Researcher: The binder covers a surface formed by helices of an Hpt domain-containing protein from Eubacteriales. It is a nanobody, and both chains are numbered sequentially, without an antibody scheme.

Target: MKFRDLLNEIILEPEVTLTRLGVPMPSIKRYILRFPADPSYAQLKTAIGSREPGAIYHAAHNFKGLCLNLGFTPLAAHCQQLCVYAKKKDLEACNHTFNSVQISYYKIITSIETYMQTASD

Starting nanobody: QVQLQESGGGLVQAGGSLRLSCAASGHTFSIEAMGWFRQAPGKEREFVGAIFWEIGSTSYADSVKDRFTISRDNAKNTVYLEMNNLKPEDTAVYYCAALEAPALYQLRGGQADYWGQGTQVTVSS

Predicted structure:
Amino acid sequence: MKFRDLLNEIILEPEVTLTRLGVPMPSIKRYILRFPADPSYAQLKTAIGSREPGAIYHAAHNFKGLCLNLGFTPLAAHCQQLCVYAKKKDLEACNHTFNSVQISYYKIITSIETYMQTASD
Amino acid sequence: QVQLQESGGGLVQAGGSLRLSCAASGHTFSIEAMGWFRQAPGKEREFVGAIFWEIGSTSYADSVKDRFTISRDNAKNTVYLEMNNLKPEDTAVYYCAALEAPALYQLRGGQADYWGQGTQVTVSS
């Protein structure tokens, strides 16, 4: 599996993301491969468990920013939805939306892991 | 903040089977991945396999692929290593490890946030 194949699998519009970041491919590769180690998802999961709307909003907003930077547009949209529900203090909607965050997140995570196991470059 | 305790080690004949358990306690809500390692006498600790805590997907070292299975029980905060068709070269101390991030490649590289104390597995010929 080539790194470009991974990008096409996990990023909705890879050329838009590559142009926006404006850095060499080795740097892009480092950013993408470090994503599973970034603490933002774990911090959001912790905030969801706390049932504190302010904490959820802050963590969701932060994770959204990372996802937008890397071009994970559907995941970022779920994070934005969390921000909306957290502002409304609707904890049940937050929990439901977090399920969508988890599904989208782990789809990306498993793709990265598969690349790391089968990388030809 | 997280403690890992392995159990289920022992002596088994070649061709036999054994199941190891690793119970996690403490602040376990933060765990995103768990793995198994082993260290034979005079050798470096080596990766055996790992599991994503939330989704149950697994990854294995080539040397144990098709013989070992990792599973988890989220309600008990426990991960298992089912070892089948055991060989004398599987003799080692087996360690449980955990990460607060779902970066299985870090486990494959020997990095973990938490380590257990290990359990001895001895496979007689």

Modeller: All structures and effects here are predicted by a model, with no binding measured. Each mutant is compared with its parent, the best design so far.

Researcher: Binder Ile31 in CDR1 grazes target Lys45, and Arg108 in CDR3 forms a salt bridge with target Glu113. Do Ile31Trp and Arg108His raise, lower or preserve binding?

Modeller: They lower predicted binding sharply, leaving no reliable pose. Histidine is shorter than arginine and mostly uncharged, and tryptophan adds bulk, so either could be responsible.

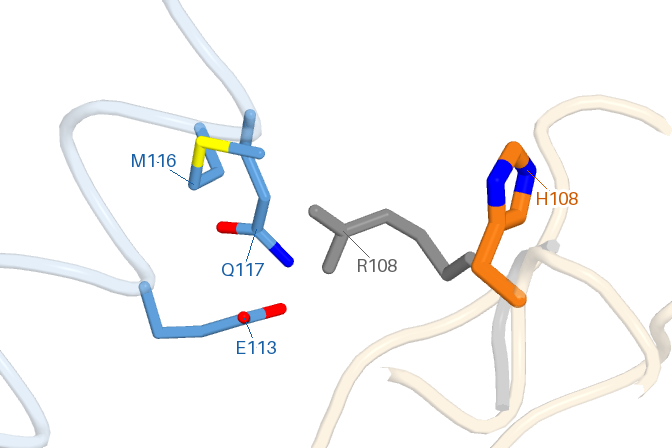
Arg108His overlaid on the parent's pose near target Glu113, Met116 and Gln117, with the old side chain gray, the new one orange and target residues blue. The close-ups each come from a single predicted structure, whose polar contacts are dashed; a bond that most other predictions lack is treated as absent in the text.

Researcher: Binder Phe29 in CDR1 rests on target Thr46, and Ile55 in CDR2 on target Tyr106. Are Phe29Val and Ile55Leu bad news?

Modeller: Yes, modelled binding suffers. Leu55 keeps the Tyr106 contact, but Val29 only brushes target Lys45. Valine may be too short to replace the ring.

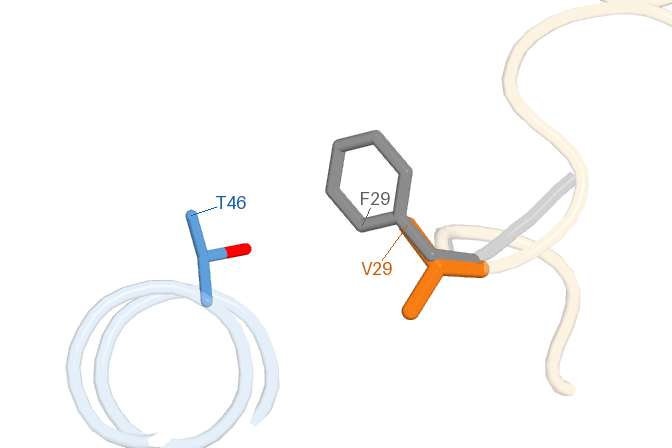
Phe29Val beside target Thr46.

Researcher: Binder Glu32 in CDR1 lies against target Tyr41, pairs with Lys45 and hydrogen-bonds to Tyr106, which binder Ile55 also touches. How do Glu32Gln and Ile55Arg affect the favourability of binding?

Modeller: It drops steeply in the prediction, and the pose becomes uncertain. Removing a negative charge and adding a positive one near target Lys45 may be unfavourable.

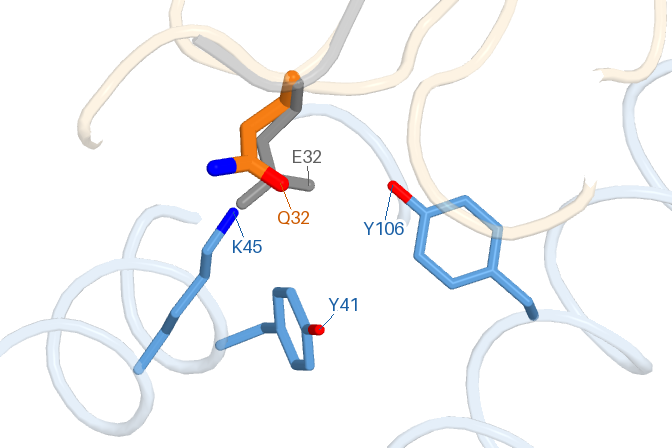
Glu32Gln overlaid on the parent's pose, with target Tyr41, Lys45 and Tyr106.

Researcher: In CDR3, Glu100 skims target Ala42. Binder Tyr105 hydrogen-bonds to the backbone of target Leu33 and leans on Pro36 and Met116. Is binding worse or better with Glu100Ser and Tyr105His?

Modeller: Better, by prediction, and this becomes the parent. His105 touches target Met116 and Glu113 and forms two kinds of hydrogen bond to Glu113, one involving backbone. Binder Leu104 trades its packing there for a backbone hydrogen bond. The smaller polar ring may suit that acid, though Ser100, still only skimming Ala42, could contribute.

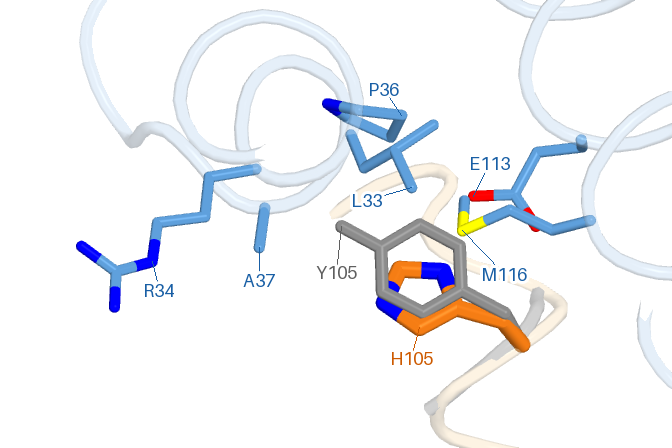
Tyr105His among target Leu33, Pro36, Glu113 and Met116.

Researcher: Binder Ser59 in CDR2 hydrogen-bonds to target Gln117, Pro102 in CDR3 sits on target Tyr105, Tyr106 and Ile109, and His105 holds target Glu113. Are Ser59Pro, Pro102Val and His105Gln likely to be harmful?

Modeller: Yes, predicted to be very harmful, with no convincing pose. Proline removes a hydroxyl, valine adds branching and glutamine removes a ring; their effects cannot be separated.

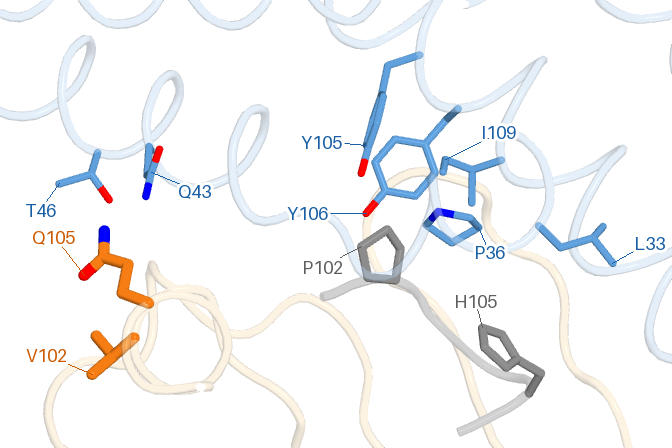
His105Gln and Pro102Val overlaid on the parent's pose, with target Pro36, Tyr105, Tyr106 and Ile109.

Researcher: Binder Phe29 now touches target Lys45 and Thr46, with a backbone hydrogen bond to Lys45. Ile55 still meets target Tyr106. Do Phe29Trp and Ile55Leu raise, lower or preserve binding?

Modeller: They greatly lower computed binding. Trp29 keeps the hydrogen bond and Thr46 contact but stops packing against Lys45. Leu55 stays on Tyr106, while binder Phe52 loses that ring. The bulkier tryptophan may shift the binder, but Ile55Leu appears in both of its mutants with a loss and is also suspect.

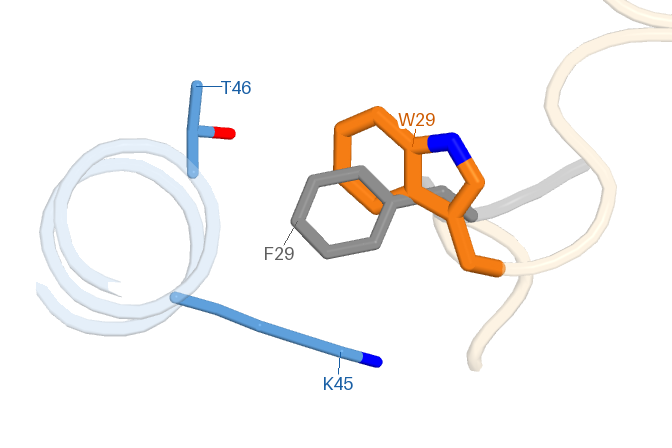
Phe29Trp beside target Lys45 and Thr46.

Researcher: In CDR3, Ser100 and Gln106 only just reach target Ala42 and Ala37, respectively. Are Ser100Thr and Gln106Leu bad news?

Modeller: No, good news: predicted binding rises, and both carry forward. Each new residue remains at the fringe, so the contacts do not explain the gain.

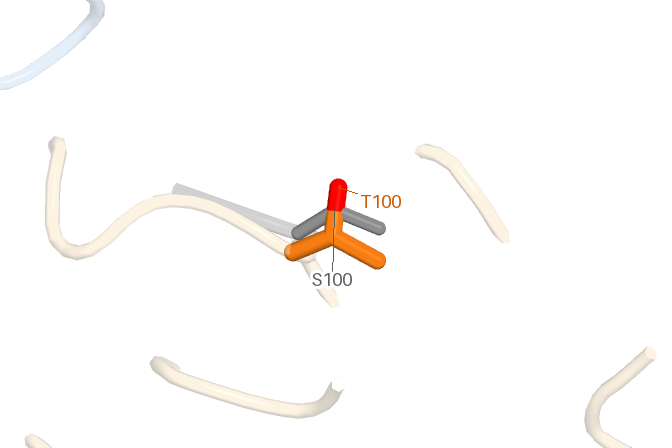
Ser100Thr, with no target residue close enough to draw.

Researcher: Binder Phe29 and Leu104 make backbone hydrogen bonds to target Lys45 and Glu113, respectively. How do Phe29Tyr and Leu104Glu affect binding?

Modeller: It goes far down in the model, which finds no dependable pose. Glu104 would put a negative charge beside target Glu113, so repulsion is plausible, though the tyrosine may also matter.

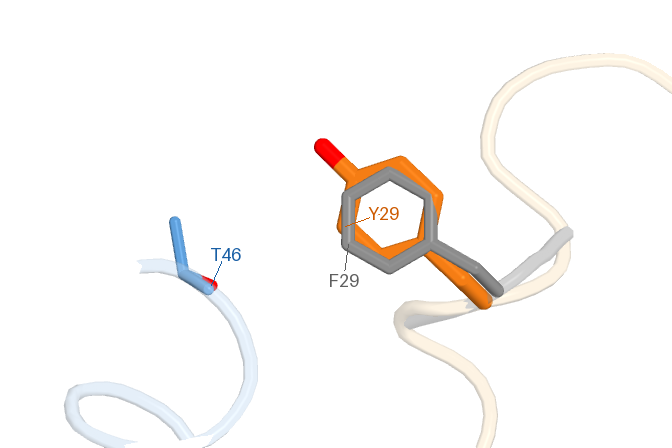
Phe29Tyr overlaid on the parent's pose near target Thr46.

Researcher: In CDR3, Ala103 nestles against target Pro36 and Ala37, while Arg108 pairs with target Glu113 and touches Gln117. Is binding worse or better with Ala103Met and Arg108Gln?

Modeller: Much worse, the model predicts. Met103 keeps both neighbours and Gln108 keeps Gln117, but the salt bridge goes, as does binder Ser59's hydrogen bond to Gln117. Binder Glu54 gains a salt bridge to target Lys45, and Pro102 reaches target Pro36. The long methionine may displace the loop, or the lost charge may hurt.

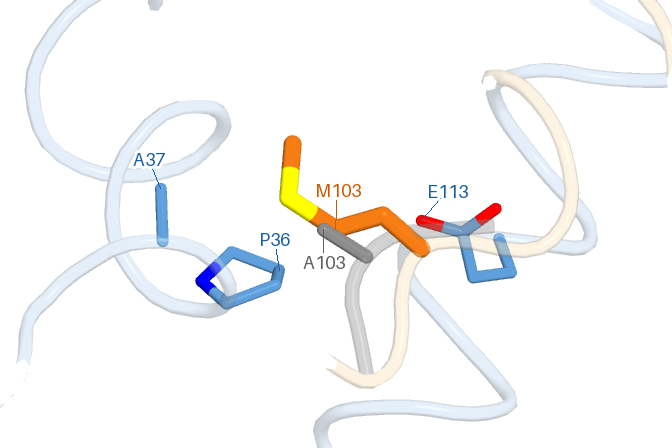
Ala103Met near target Pro36, Ala37 and Glu113.

Researcher: Binder Phe52 in CDR2 covers target Tyr106, Ile109, Thr110 and Glu113, and Leu104 has its backbone bond to Glu113. Are Phe52Tyr and Leu104Tyr likely to be harmful?

Modeller: Yes, likely harmful by prediction. Tyr104 keeps the bond and adds packing on Ile109 and Glu113, but Tyr52 has no lasting target contact. Its hydroxyl may suit this largely nonpolar patch poorly, or the two rings may compete for space.

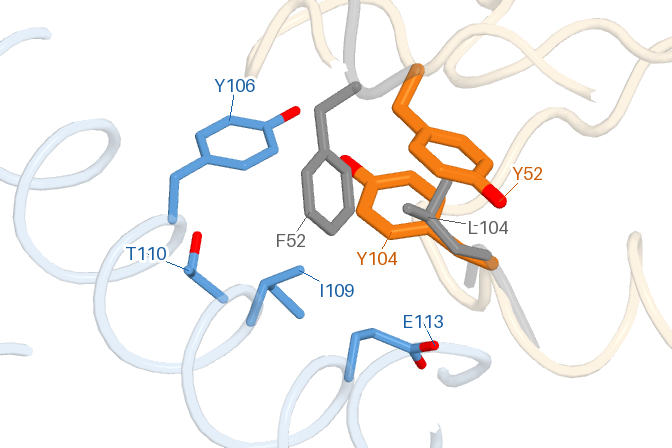
Phe52Tyr and Leu104Tyr with target Tyr106, Ile109, Thr110 and Glu113.

Researcher: Binder Glu32 pairs with target Lys45 and hydrogen-bonds to Tyr106. Binder Pro102 rests on target Tyr105, Tyr106 and Ile109. Do Glu32Leu and Pro102Ala raise, lower or preserve binding?

Modeller: They raise predicted binding, giving a new parent. Leu32 settles on target Tyr41 and Ala42. Ala102 keeps proline's neighbours and adds a backbone-to-backbone hydrogen bond with target Pro36, plausibly because alanine has the amide hydrogen that proline lacks. Binder Phe29 reaches target Gly49, and Glu54 gains packing and a hydrogen bond with Tyr41. The salt bridges of binder positions 32 and 108 both vanish, so neither seems essential.

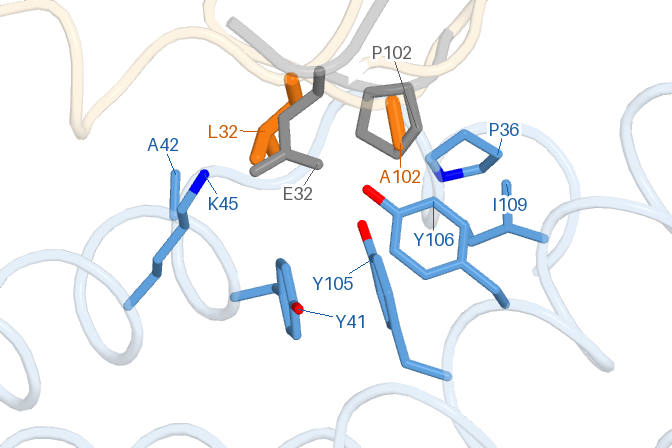
Pro102Ala and Glu32Leu with target Pro36, Tyr41, Ala42, Lys45, Tyr105, Tyr106 and Ile109.

Researcher: Binder Phe29 bonds to target Lys45 and touches Gly49, Ala101 in CDR3 meets target Ala37, and Ala102 has the contacts just described. Are Phe29Leu, Ala101Leu and Ala102Ile bad news?

Modeller: Yes, modelled binding suffers badly, and no pose is trustworthy. Two larger side chains may crowd the spot where CDR3 approaches the target backbone, though no change is isolated.

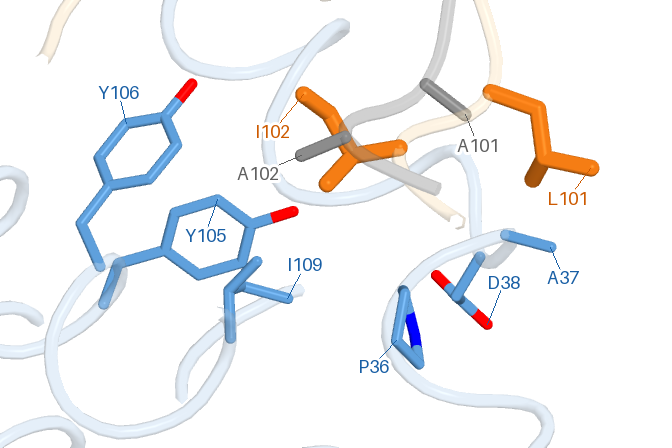
Ala102Ile and Ala101Leu overlaid on the parent's pose, with target Pro36, Ala37, Tyr105, Tyr106 and Ile109.

Researcher: Binder Leu104 retains its backbone bond to target Glu113, and Leu106 grazes target Ala37. How do Leu104Phe and Leu106Met affect binding?

Modeller: It is predicted to fall a long way, without a settled pose. Both mutants with a ring at binder position 104 fare worse, hinting at a shape mismatch, but each has another change.

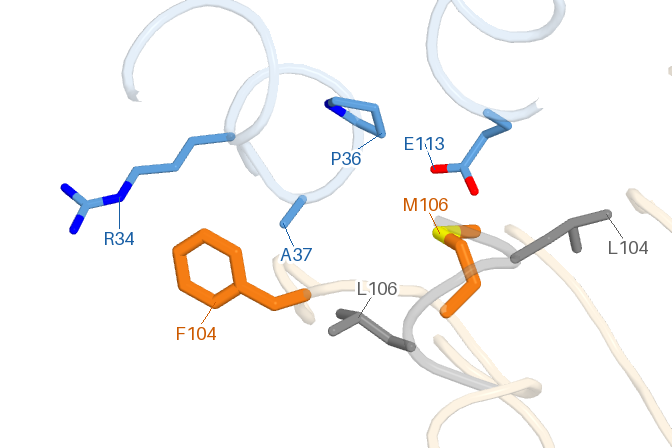
Leu104Phe and Leu106Met overlaid on the parent's pose, with target Pro36, Ala37 and Glu113.

Researcher: Binder Ala103 lies on target Pro36 and Ala37, next to Leu104 and its bond to target Glu113. Is binding worse or better with Ala103Ile and Leu104Lys?

Modeller: Far worse in the prediction, with no clear pose. Lysine could in principle pair with Glu113, but nothing here shows a benefit. Isoleucine, like methionine, may be too large for position 103.

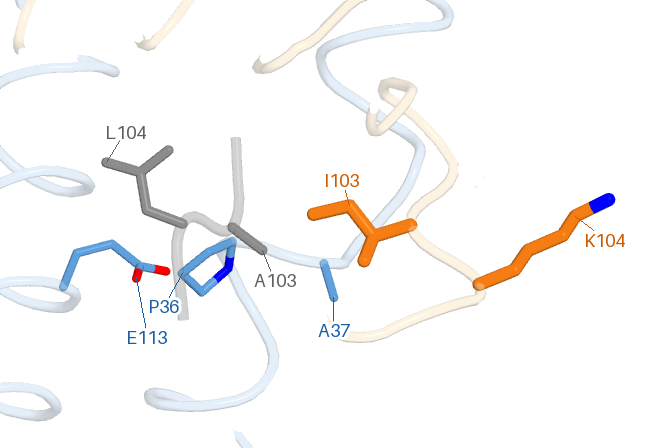
Ala103Ile and Leu104Lys overlaid on the parent's pose, with target Pro36, Ala37 and Glu113.

Researcher: Binder Ser30 in CDR1 brushes target Ala42 and Thr46. Ala102 bonds to target Pro36 and touches Tyr105, Tyr106 and Ile109. Are Ser30Asn and Ala102Phe likely to be harmful?

Modeller: Yes, severely so in the model, which cannot place the binder reliably. Valine, isoleucine and phenylalanine at binder position 102 all accompany that result, suggesting little room there, although none appears alone.

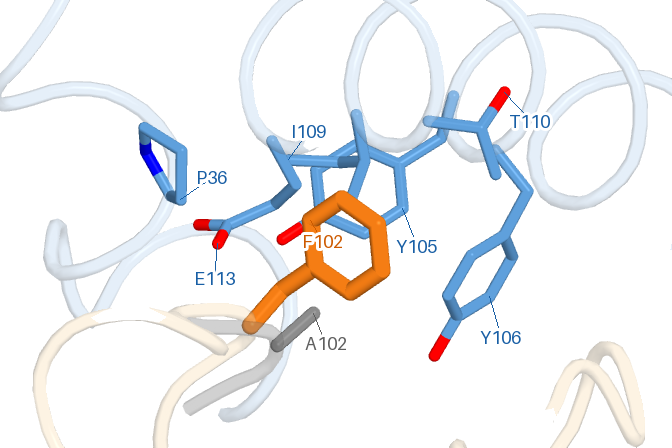
Ala102Phe overlaid on the parent's pose, with target Pro36, Tyr105, Tyr106 and Ile109.

Researcher: Binder Phe29 still meets target Lys45 and Gly49, Ala33 in CDR1 has no regular target contact, and Ala101 touches target Ala37. Do Phe29Leu, Ala33Ile and Ala101Thr raise, lower or preserve binding?

Modeller: They raise predicted binding, and all three are kept. Leu29 and Thr101 preserve the old contacts, and Ile33 stays off the target. Binder Ala103 gains a backbone-to-backbone hydrogen bond with target Pro36, and Leu104 packs against Glu113 again, while Phe52 loses target Thr110 and Ala102 loses Tyr106. CDR3 may be seated better. Leu29 is evidently tolerated, so the earlier loss with it more likely comes from Ala101Leu or Ala102Ile.

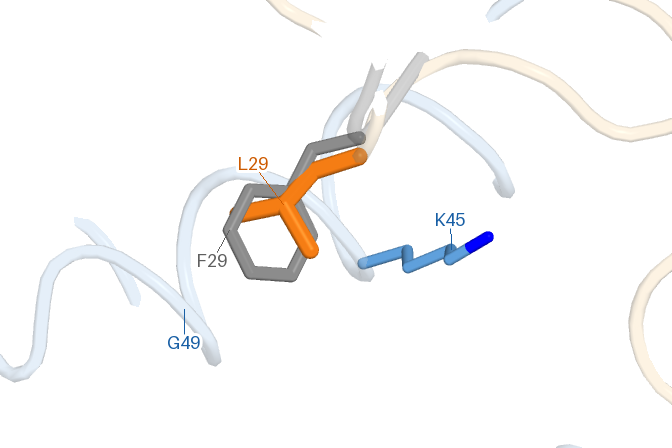
Phe29Leu with target Lys45 and Gly49.

Researcher: Which design is best overall?

Modeller: That one, predicted to be far better than the start, with a confident interface. It carries Phe29Leu, Glu32Leu, Ala33Ile, Glu100Thr, Ala101Thr, Pro102Ala, Tyr105His and Gln106Leu.

Final nanobody: QVQLQESGGGLVQAGGSLRLSCAASGHTLSILIMGWFRQAPGKEREFVGAIFWEIGSTSYADSVKDRFTISRDNAKNTVYLEMNNLKPEDTAVYYCAALTTAALHLLRGGQADYWGQGTQVTVSS

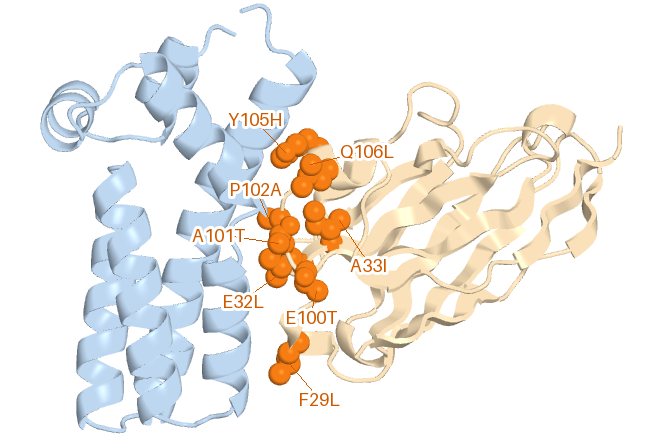
The whole final complex, with the target pale blue, the binder pale orange and side chains that differ from the start as orange spheres.

Researcher: What does this target want from a binder?

Modeller: The predictions favor a CDR3 that lies close to target Pro36 and Ala37, with threonine at 101 and alanines at 102 and 103 whose backbones bond to Pro36. Binder Leu104 and His105 supply packing and hydrogen bonds at target Glu113.

In CDR2, they favor nonpolar Phe52 and Ile55 against target Tyr106, with acidic Glu54 pairing with Lys45 and hydrogen-bonding to Tyr41, Gln102 and Tyr106. In CDR1, Leu32 covers target Tyr41 and Ala42, while Leu29 and Ile31 make backbone hydrogen bonds to Lys45.

They disfavor bulky side chains at binder positions 101 to 103, charges or rings at 104, and tyrosine or tryptophan at 29. Tyrosine at 52 and replacements for Ile55 or Arg108 also appear only in poorer mutants. Since every mutant combines changes, these preferences are inferences rather than isolated effects.